Shaping a minibinder against a DUF35 domain-containing protein

A phenylalanine on a beta strand sits amid the site considered here, on a DUF35 domain-containing protein from Actinomycetes. Valines and leucines surround it, with arginine-bearing loops farther out. The binder is an 82-residue helical miniprotein. Every structure and every change in binding comes from a computational prediction, and none is measured.

Target sequence: MDLRPFFQVDDGRVRLLGTRCASCGTAAFPTIRVCPACGGRDHLPAGLPARGRVVSSARVSTPPAGFGEPVTVAVVTLDDGPSLFALLSADPAEPAQLAAGTPVEAVPGPVRGGAAGFVFRTAREDRAAA

Starting binder, the first lead: QNLIIELIKKNLKPSSSSHSEKVKELPVQALEQQYGKVDSEDLIEDVQKNLELNLESYFGPEFKFDFKKFKKEFKKLLKKQQ

The two are predicted to dock like this:
Amino acid sequence: MDLRPFFQVDDGRVRLLGTRCASCGTAAFPTIRVCPACGGRDHLPAGLPARGRVVSSARVSTPPAGFGEPVTVAVVTLDDGPSLFALLSADPAEPAQLAAGTPVEAVPGPVRGGAAGFVFRTAREDRAAA
Amino acid sequence: QNLIIELIKKNLKPSSSSHSEKVKELPVQALEQQYGKVDSEDLIEDVQKNLELNLESYFGPEFKFDFKKFKKEFKKLLKKQQ
């Protein structure tokens, strides 16, 4: 599956293409018809910052077809609220697993079959500050 | 009360490969945090899209989810809750 309809890369940063509730601003990814906070049914397209924290992760030694090496998968809760299931970066500088609560950010990277997608890595302060 | 999460757990069917229980639970965890506060049949298509995104992008054909059965059972459970 090609993930490019679900994210954009802007100045090296991933933005997830989701929605925000028009009534209360609650974010969703990829879509939602009924706002979980207020019950509203009007939603605006929104680019969500892809920064959040790990909820849980698991190392997969024998992944499905389309991966040539072990992978780590995780649940990440974005700072804006939505949670998602995603891959962690295979960069050798990154830990193989991440503890719950670890700050992470999405970067462009290959997913199953080498398709263009996004993966999460530990968040790096030097990217945000001066 | 979280009918969506209970029904997702009931309907998950690993296809041809064995994954640990934790790996199978992670997509459900993500859905619970986003959709688990609302049990409305209007969310059925959103849940389907999210499962297809998560399951197809990682598991591919090795992971099957009987969405027709899920949709039918979810609507039935919502009517009982009224």

Q: The binder's His19 rests against target Pro64, Glu52 has no lasting contact, and Phe59 grazes target Pro64 and Phe85. What is the predicted effect of H19D+E52D+F59Y on binding?

A: Improvement. Asp19 meets target Val60 and hydrogen bonds to the Ser61 backbone, Asp52 reaches target Met1, and Tyr59 remains peripheral. A short carboxylate suits an exposed backbone and may help, though no replacement is tested alone. This mutant becomes the current lead.

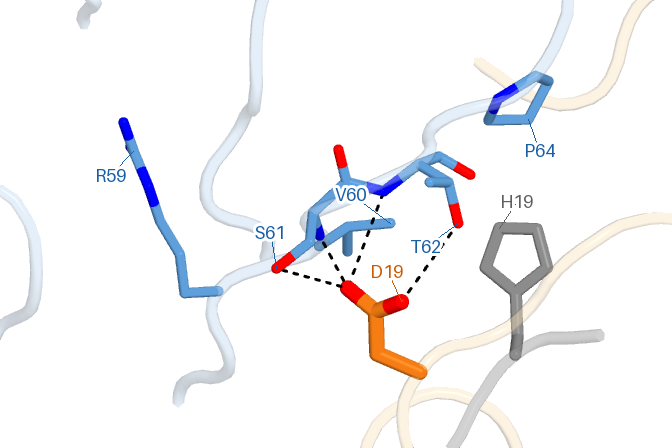
H19D beside target Val60, Ser61 and Pro64, with the old side chain gray, the new one orange and target residues blue. Dashes in these pictures mark polar contacts in a single prediction; the discussion ignores those that don't recur across predictions.

Q: The binder's Leu26 lies across target Val73, Val75 and Phe85, while Glu56 touches target Met1, Leu3 and Arg112. Is predicted binding up, down or flat after L26Y+E56W?

A: Down. Tyr26 trades target Val73 for Ala58, Trp56 loses the backbone hydrogen bond to target Arg112, and binder Lys22 lets go of the target strand. The larger rings may nudge the helices out of place.

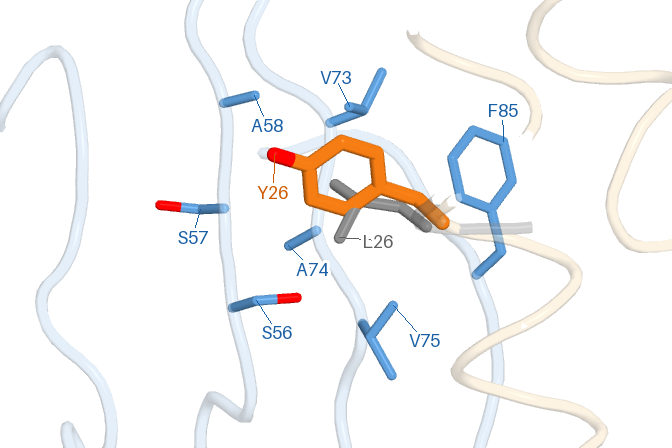
L26Y near target Ala58, Val73, Val75 and Phe85.

Q: The binder's Asp19 bonds to target Ser61, Ser40 skims target Val34 and Arg41, and Lys49 lies along target Phe6, Pro30 and Thr31. With D19N+S40M+K49I, would predicted binding suffer?

A: Yes, greatly. Asn19 and Met40 find no stable partner, and Ile49 keeps only target Pro30. Lysine's long stem probably covers surface that branched isoleucine cannot reach, and the lost bond at position 19 may add to the cost.

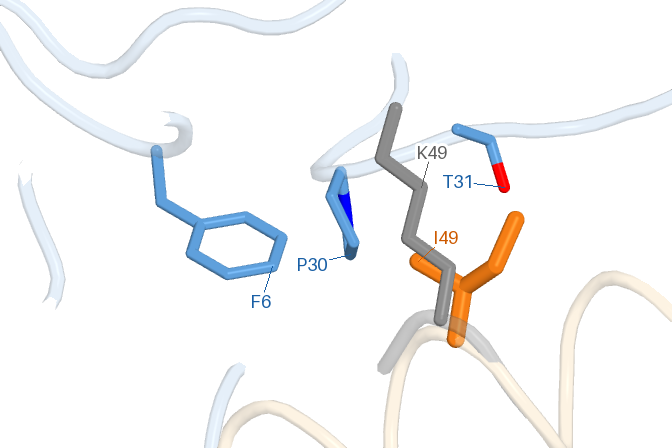
K49I beside target Phe6, Pro30 and Thr31.

Q: The binder's Asp19 and Val23 touch target Val60, Leu53 nestles among target Leu3, Phe6, Phe29 and Phe118, and Glu56 bonds to target Arg112. Would D19L+V23F+L53Y+E56I hurt the modelled grip?

A: Yes, it would weaken it. Phe23 adds target Ala58 and Tyr53 bonds to the target's Phe85 backbone, but Leu19 and Ile56 lose their predecessors' hydrogen bonds. Extra hydrophobic bulk apparently fails to repay those losses.

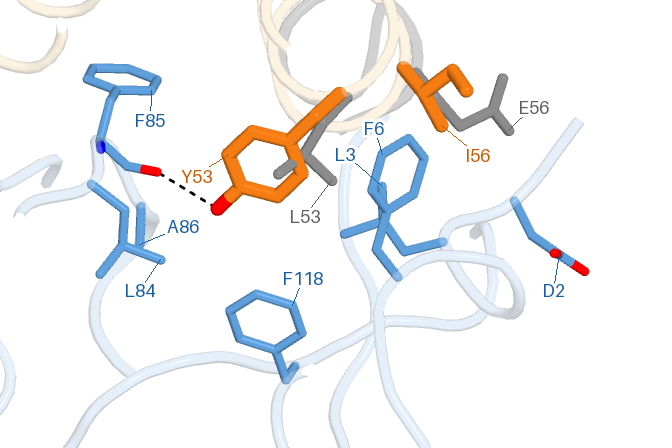
L53Y+E56I near target Leu3, Phe6, Phe85 and Phe118.

Q: The binder's Gln33 touches target Ser83, and Tyr35 covers target Ile32 while bonding to the Thr31 backbone. Binder Leu53 and Glu56 flank target Leu3. What verdict describes the predicted result of Q33R+Y35H+L53I+E56Q?

A: Decline, and a steep one. The model cannot place this binder reliably, so its contacts offer no explanation. Disturbing several parts of the interface together may be too much.

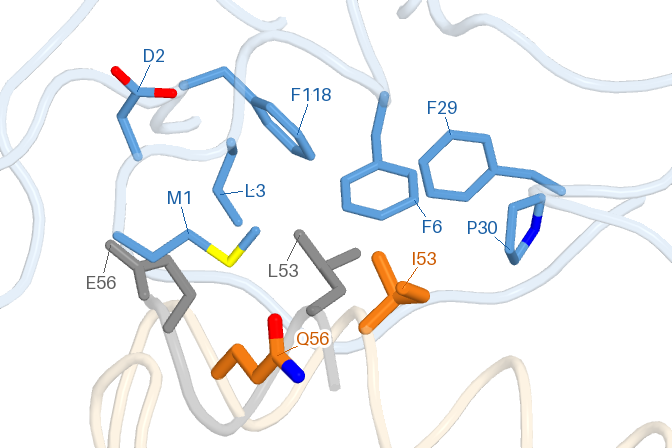
L53I+E56Q with target Met1, Leu3, Phe6 and Phe29.

Q: The binder's Asp19 bonds to target Ser61, Pro27 touches target Phe85, and Tyr35 and Leu43 share target Ile32. After D19E+P27A+Y35I+L43Q, is predicted binding up, down or flat?

A: Down. Glu19 gains hydrogen bonds around target Ser61 and Thr62, and Ala27 keeps target Phe85. However, Ile35 makes no lasting contact and Gln43 leaves target Ile32. Uncovering that hydrophobic side chain and losing the tyrosine's bond plausibly outweigh the gains.

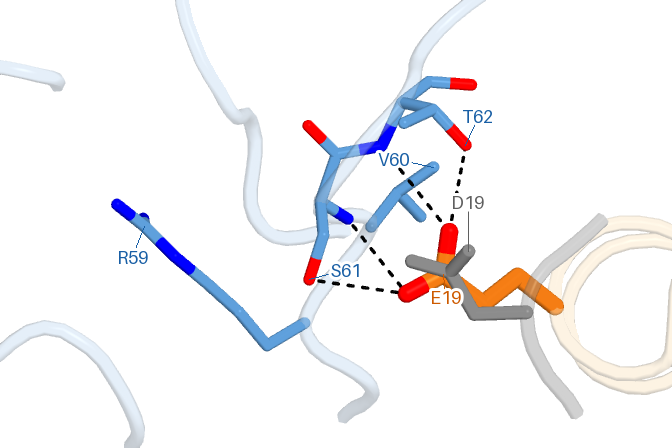
D19E beside target Val60, Ser61 and Thr62.

Q: The binder's Lys22, Gln34 and Leu55 hydrogen bond to target Ser57, Phe29 and Arg112, respectively. Binder Tyr58 spans target Pro64, Phe67, Val73, Phe85 and Leu87. Would K22Q+Q34V+L55I+Y58Q make predicted binding suffer?

A: Yes. Gln22 preserves the old contacts, Ile55 meets target Phe85, and Gln58 shifts to target Leu3, Val111 and Arg112. Val34 cannot make glutamine's side-chain bond, and neighboring Tyr35 loses target Thr31 and Ile32, a likely source of trouble.

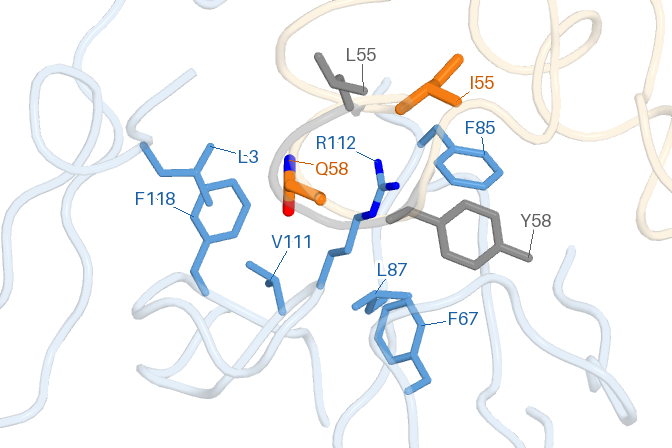
Y58Q+L55I near target Leu3, Phe85, Val111 and Arg112.

Q: The binder's Tyr58 fills the hydrophobic patch beside target Phe85, and Glu62 only brushes target Ala65. Would Y58Q+E62L hurt the predicted grip?

A: No, it would hold about steady. Gln58 again turns toward target Leu3 and Val111, while binder Tyr59 takes up target Phe85 and Leu62 covers target Val60 and Pro64. Neighbors seem able to compensate for the missing ring. The current lead stays.

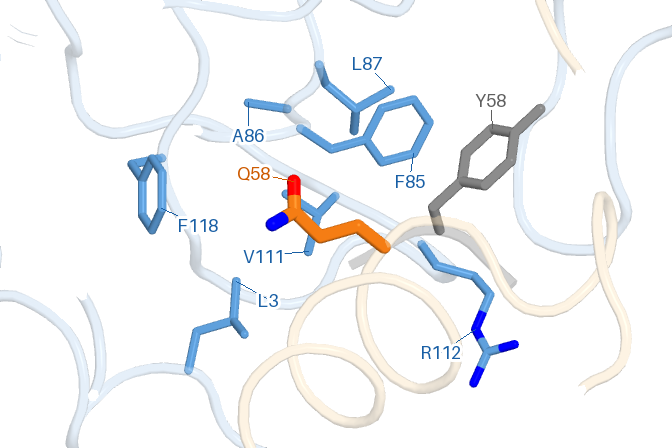
Y58Q among target Leu3, Phe85, Leu87 and Val111.

Q: The binder's Ser17 grazes target Thr62, and Asn54 sits against target Phe85. What is the binding prediction for S17N+N54L?

A: Improvement. Asn17 has no stable contact, while Leu54 keeps target Phe85. A hydrocarbon probably suits that ring better than an amide that must shed water, although the two replacements are not separated. Both enter the current lead.

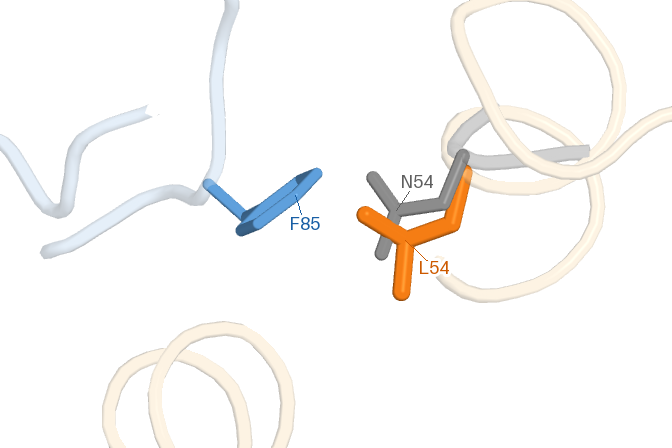
N54L beside target Phe85.

Q: The binder's Leu53 touches target Leu3, Phe6 and Phe29. Binder Ser57 meets target Val111 and bonds backbone to backbone with Arg112, which binder Tyr59 and Pro61 skim. Up, down or flat: predicted binding after L53F+S57N+Y59F+P61A?

A: Far down. Phe53 adds target Pro30 and Phe59 reaches target Phe85, but Ala61 touches nothing steadily and Asn57 loses target Val111 and Arg112. Loosening this end of the helix may be responsible.

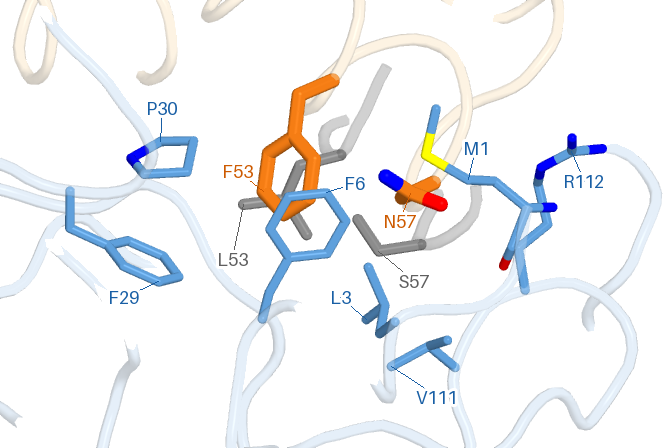
L53F+S57N near target Leu3, Phe6, Phe29 and Arg112.

Q: The binder's Ala30 tucks against target Val75, Leu84 and Phe85, Gln34 bonds to the target's Phe29 backbone, and Ser57 touches target Leu3, Val111 and Arg112. With A30Y+Q34I+S57F, would predicted binding suffer?

A: Yes. Tyr30 extends to target Ser83, Ile34 swaps its hydrogen bond for contact with target Pro36, and Phe57 keeps only target Arg112. Binder Gln33 also loses target Gly81 and Pro82, suggesting that tyrosine crowds a space sized for alanine.

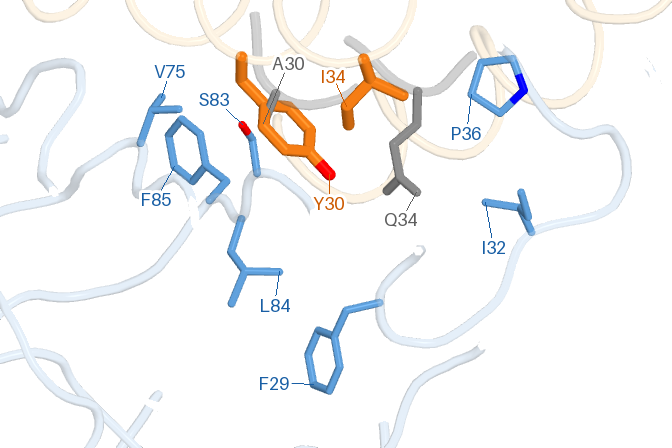
A30Y+Q34I near target Phe29, Pro36, Val75 and Phe85.

Q: The binder's Asp19 now only skims target Val60 and Thr62. Binder Leu53 and Tyr58 occupy the hydrophobic patches at target Phe29 and Phe85, and Glu56 forms a salt bridge with target Arg112. Would D19T+L53I+E56L+Y58R hurt the computed grip?

A: Yes, severely. Thr19 and Leu56 have no lasting partners, Ile53 retains only target Phe6, and Arg58 just grazes target Phe67 and Arg112. Both patches lose coverage, and a positive charge near the target's arginine may be unwelcome.

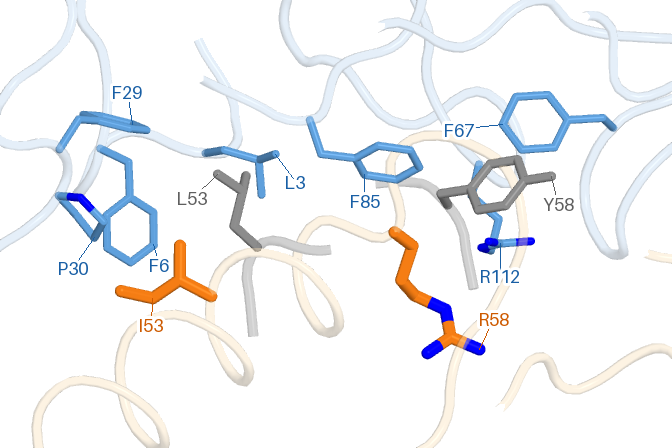
Y58R+L53I near target Phe6, Phe29, Phe85 and Arg112.

Q: The binder's Lys22 bonds to the target's Ser57 backbone, and Leu53 touches target Leu3, Phe6 and Phe29. What binding change is predicted for K22I+L53F?

A: None. Ile22 loses the bond, while Phe53 adds target Leu84 and Phe118. The effects could cancel or both be small. The pocket seems to accept a ring, so L53F alone is unlikely to explain its earlier mutant's steep fall. The current lead stays.

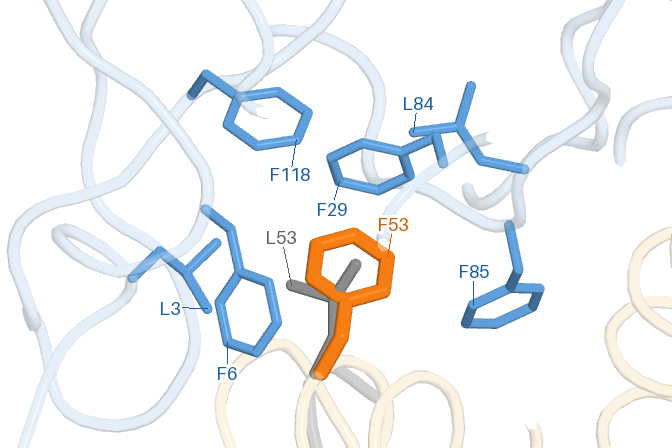
L53F among target Leu3, Phe6, Phe29, Leu84 and Phe118.

Q: The binder's Ala30 and Leu54 both touch target Phe85, and Glu56 pairs with target Arg112. Is predicted binding up, down or flat after A30E+L54Q+E56M?

A: Sharply down, with no dependable bound arrangement. A charge at position 30 and an amide at 54 would both face hydrophobic surface, a plausible cause that cannot be separated from the lost salt bridge.

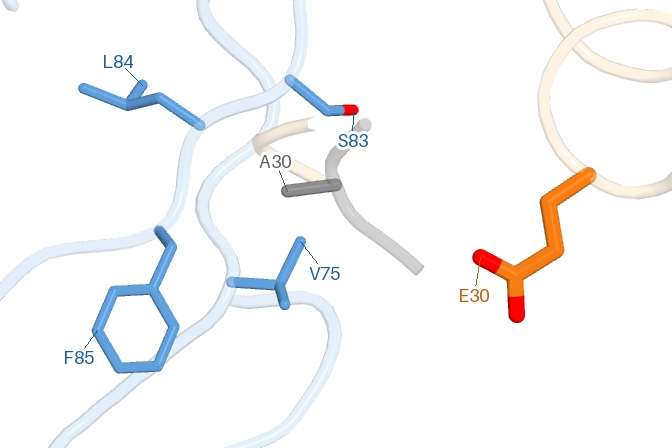
A30E laid onto the current lead's pose, beside target Val75, Leu84 and Phe85.

Q: The binder's Glu45 and Glu56 form salt bridges with target Arg33 and Arg112, respectively. If E45L+E56D were made, would predicted binding suffer?

A: No, it would hold about steady. Leu45 makes no stable contact, and Asp56 only brushes target Arg112 and its surroundings. Neither bridge seems essential, perhaps because water competes for exposed charges. The current lead is unchanged.

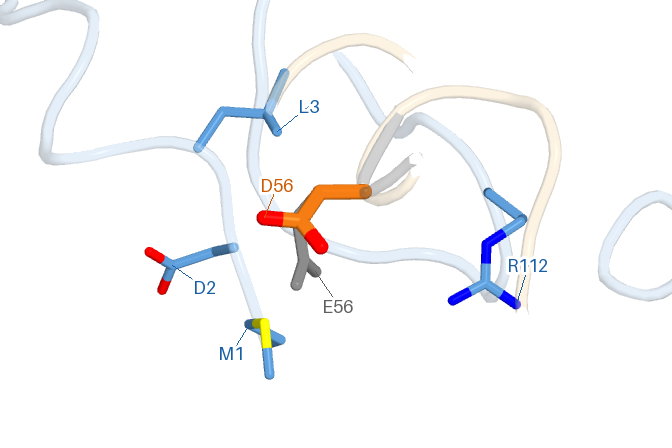
E56D near target Met1, Leu3 and Arg112.

Q: The binder's Leu26 and Gln29 touch target Val75, Tyr35 holds target Thr31 and Ile32, and Asp42 pairs with target Arg33 and Arg41. Would L26I+Q29F+Y35S+D42Y hurt the predicted grip?

A: Yes, badly. No trustworthy complex emerges, so the cause stays uncertain. Serine lacks tyrosine's reach, Tyr42 cannot form salt bridges, and isoleucine branches differently from leucine, so any of these could contribute.

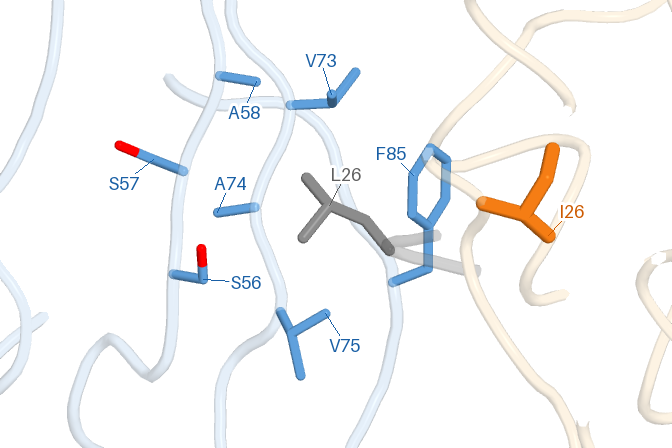
L26I laid onto the current lead's pose, near target Val73, Val75 and Phe85.

Q: The binder's Gln34 bonds to target Phe29, Asp46 bonds to target Thr31 and Arg33, and Leu54 touches target Phe85. What word sums up predicted binding for Q34L+D46S+L54I?

A: Decline, by a wide margin. Leu34 touches target Pro82 without the hydrogen bond, Ser46 keeps target Arg33 but loses Thr31, and Ile54 still meets target Phe85. The missing bonds to this target loop are a likely cost, though isoleucine's shape may matter too.

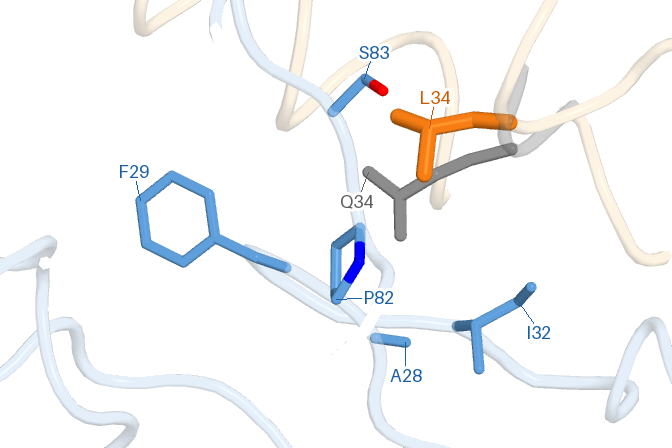
Q34L near target Phe29, Ile32 and Pro82.

Q: The binder's Pro27 and Tyr58 touch target Phe85, while Leu55 and Ser57 bond through their backbones to target Arg112. Up, down or flat: predicted binding after P27I+L55V+S57G+Y58T?

A: Up. Ile27 and Val55 both meet target Phe85, and Gly57 makes only glancing contact. Thr58 touches target Leu3, Leu87 and Val111 and takes over the backbone bond to Arg112, while binder Tyr59 occupies much of the old Tyr58 patch. Smaller residues may permit this repacking, and removing proline may steady the helix. All four replacements join the current lead.

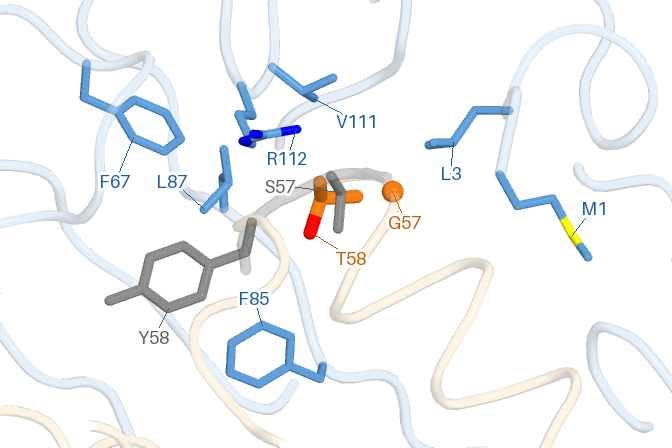
Y58T+S57G near target Leu3, Leu87, Val111 and Arg112.

Q: The binder's Thr58 touches target Leu3, Leu87 and Val111, and Tyr59 covers target Val60, Pro64, Val73 and Phe85. With T58Q+Y59M, would predicted binding suffer?

A: Yes, greatly. Gln58 keeps its neighbors and adds a bond to the target's Phe85 backbone, while Met59 trades target Val60 for Phe67 and Leu87. These contacts do not explain the fall. Glutamine was tolerated earlier beside Tyr59, so losing that ring is one possibility.

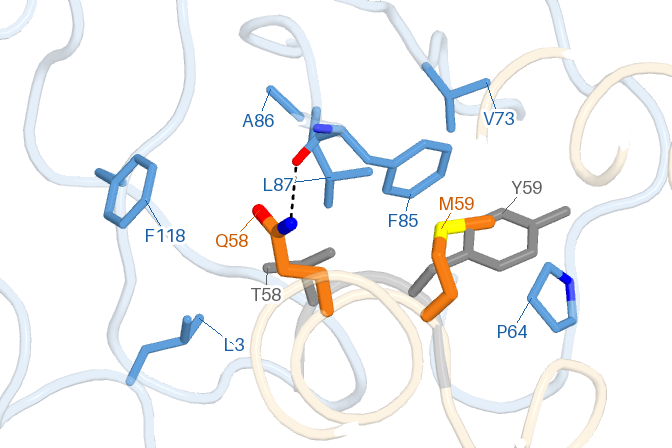
Y59M+T58Q near target Leu3, Pro64, Val73 and Phe85.

The best design overall carries S17N+H19D+P27I+E52D+N54L+L55V+S57G+Y58T+F59Y. Its interface is confidently modelled, and it is predicted to bind far better than the start.

Final binder: QNLIIELIKKNLKPSSNSDSEKVKELIVQALEQQYGKVDSEDLIEDVQKNLDLLVEGTYGPEFKFDFKKFKKEFKKLLKKQQ

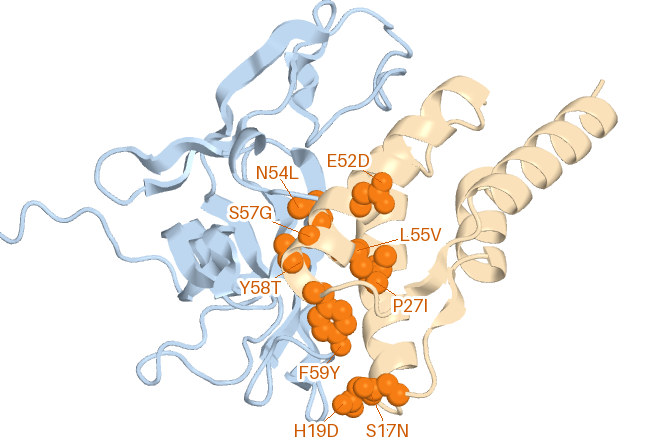
The final complex, with the target pale blue, the binder pale orange and side chains that differ from the start as orange spheres.

The predictions favor close hydrophobic cover around target Phe85 and its strand neighbors, supplied by binder Leu26, Ile27, a small Ala30, Leu54, Val55 and Tyr59. They also favor leucine or phenylalanine at binder position 53, facing target Leu3, Phe6 and Phe29, and compact Gly57 and Thr58 near target Val111 and Arg112.

Around that core, the preferred designs keep polar groups that reach the target's backbone: binder Asp19 at target Ser61, and binder Gln34, Tyr35 and Asp46 along the target loop from Phe29 to Arg33. The salt bridges from binder positions 45 and 56 appear more negotiable.

The predictions argue against bulk or charge at binder position 30, isoleucine at 53, and giving up the hydrogen bonds to that loop. Since every mutant combines replacements, these preferences remain inferences, and added contacts alone do not guarantee better predicted binding.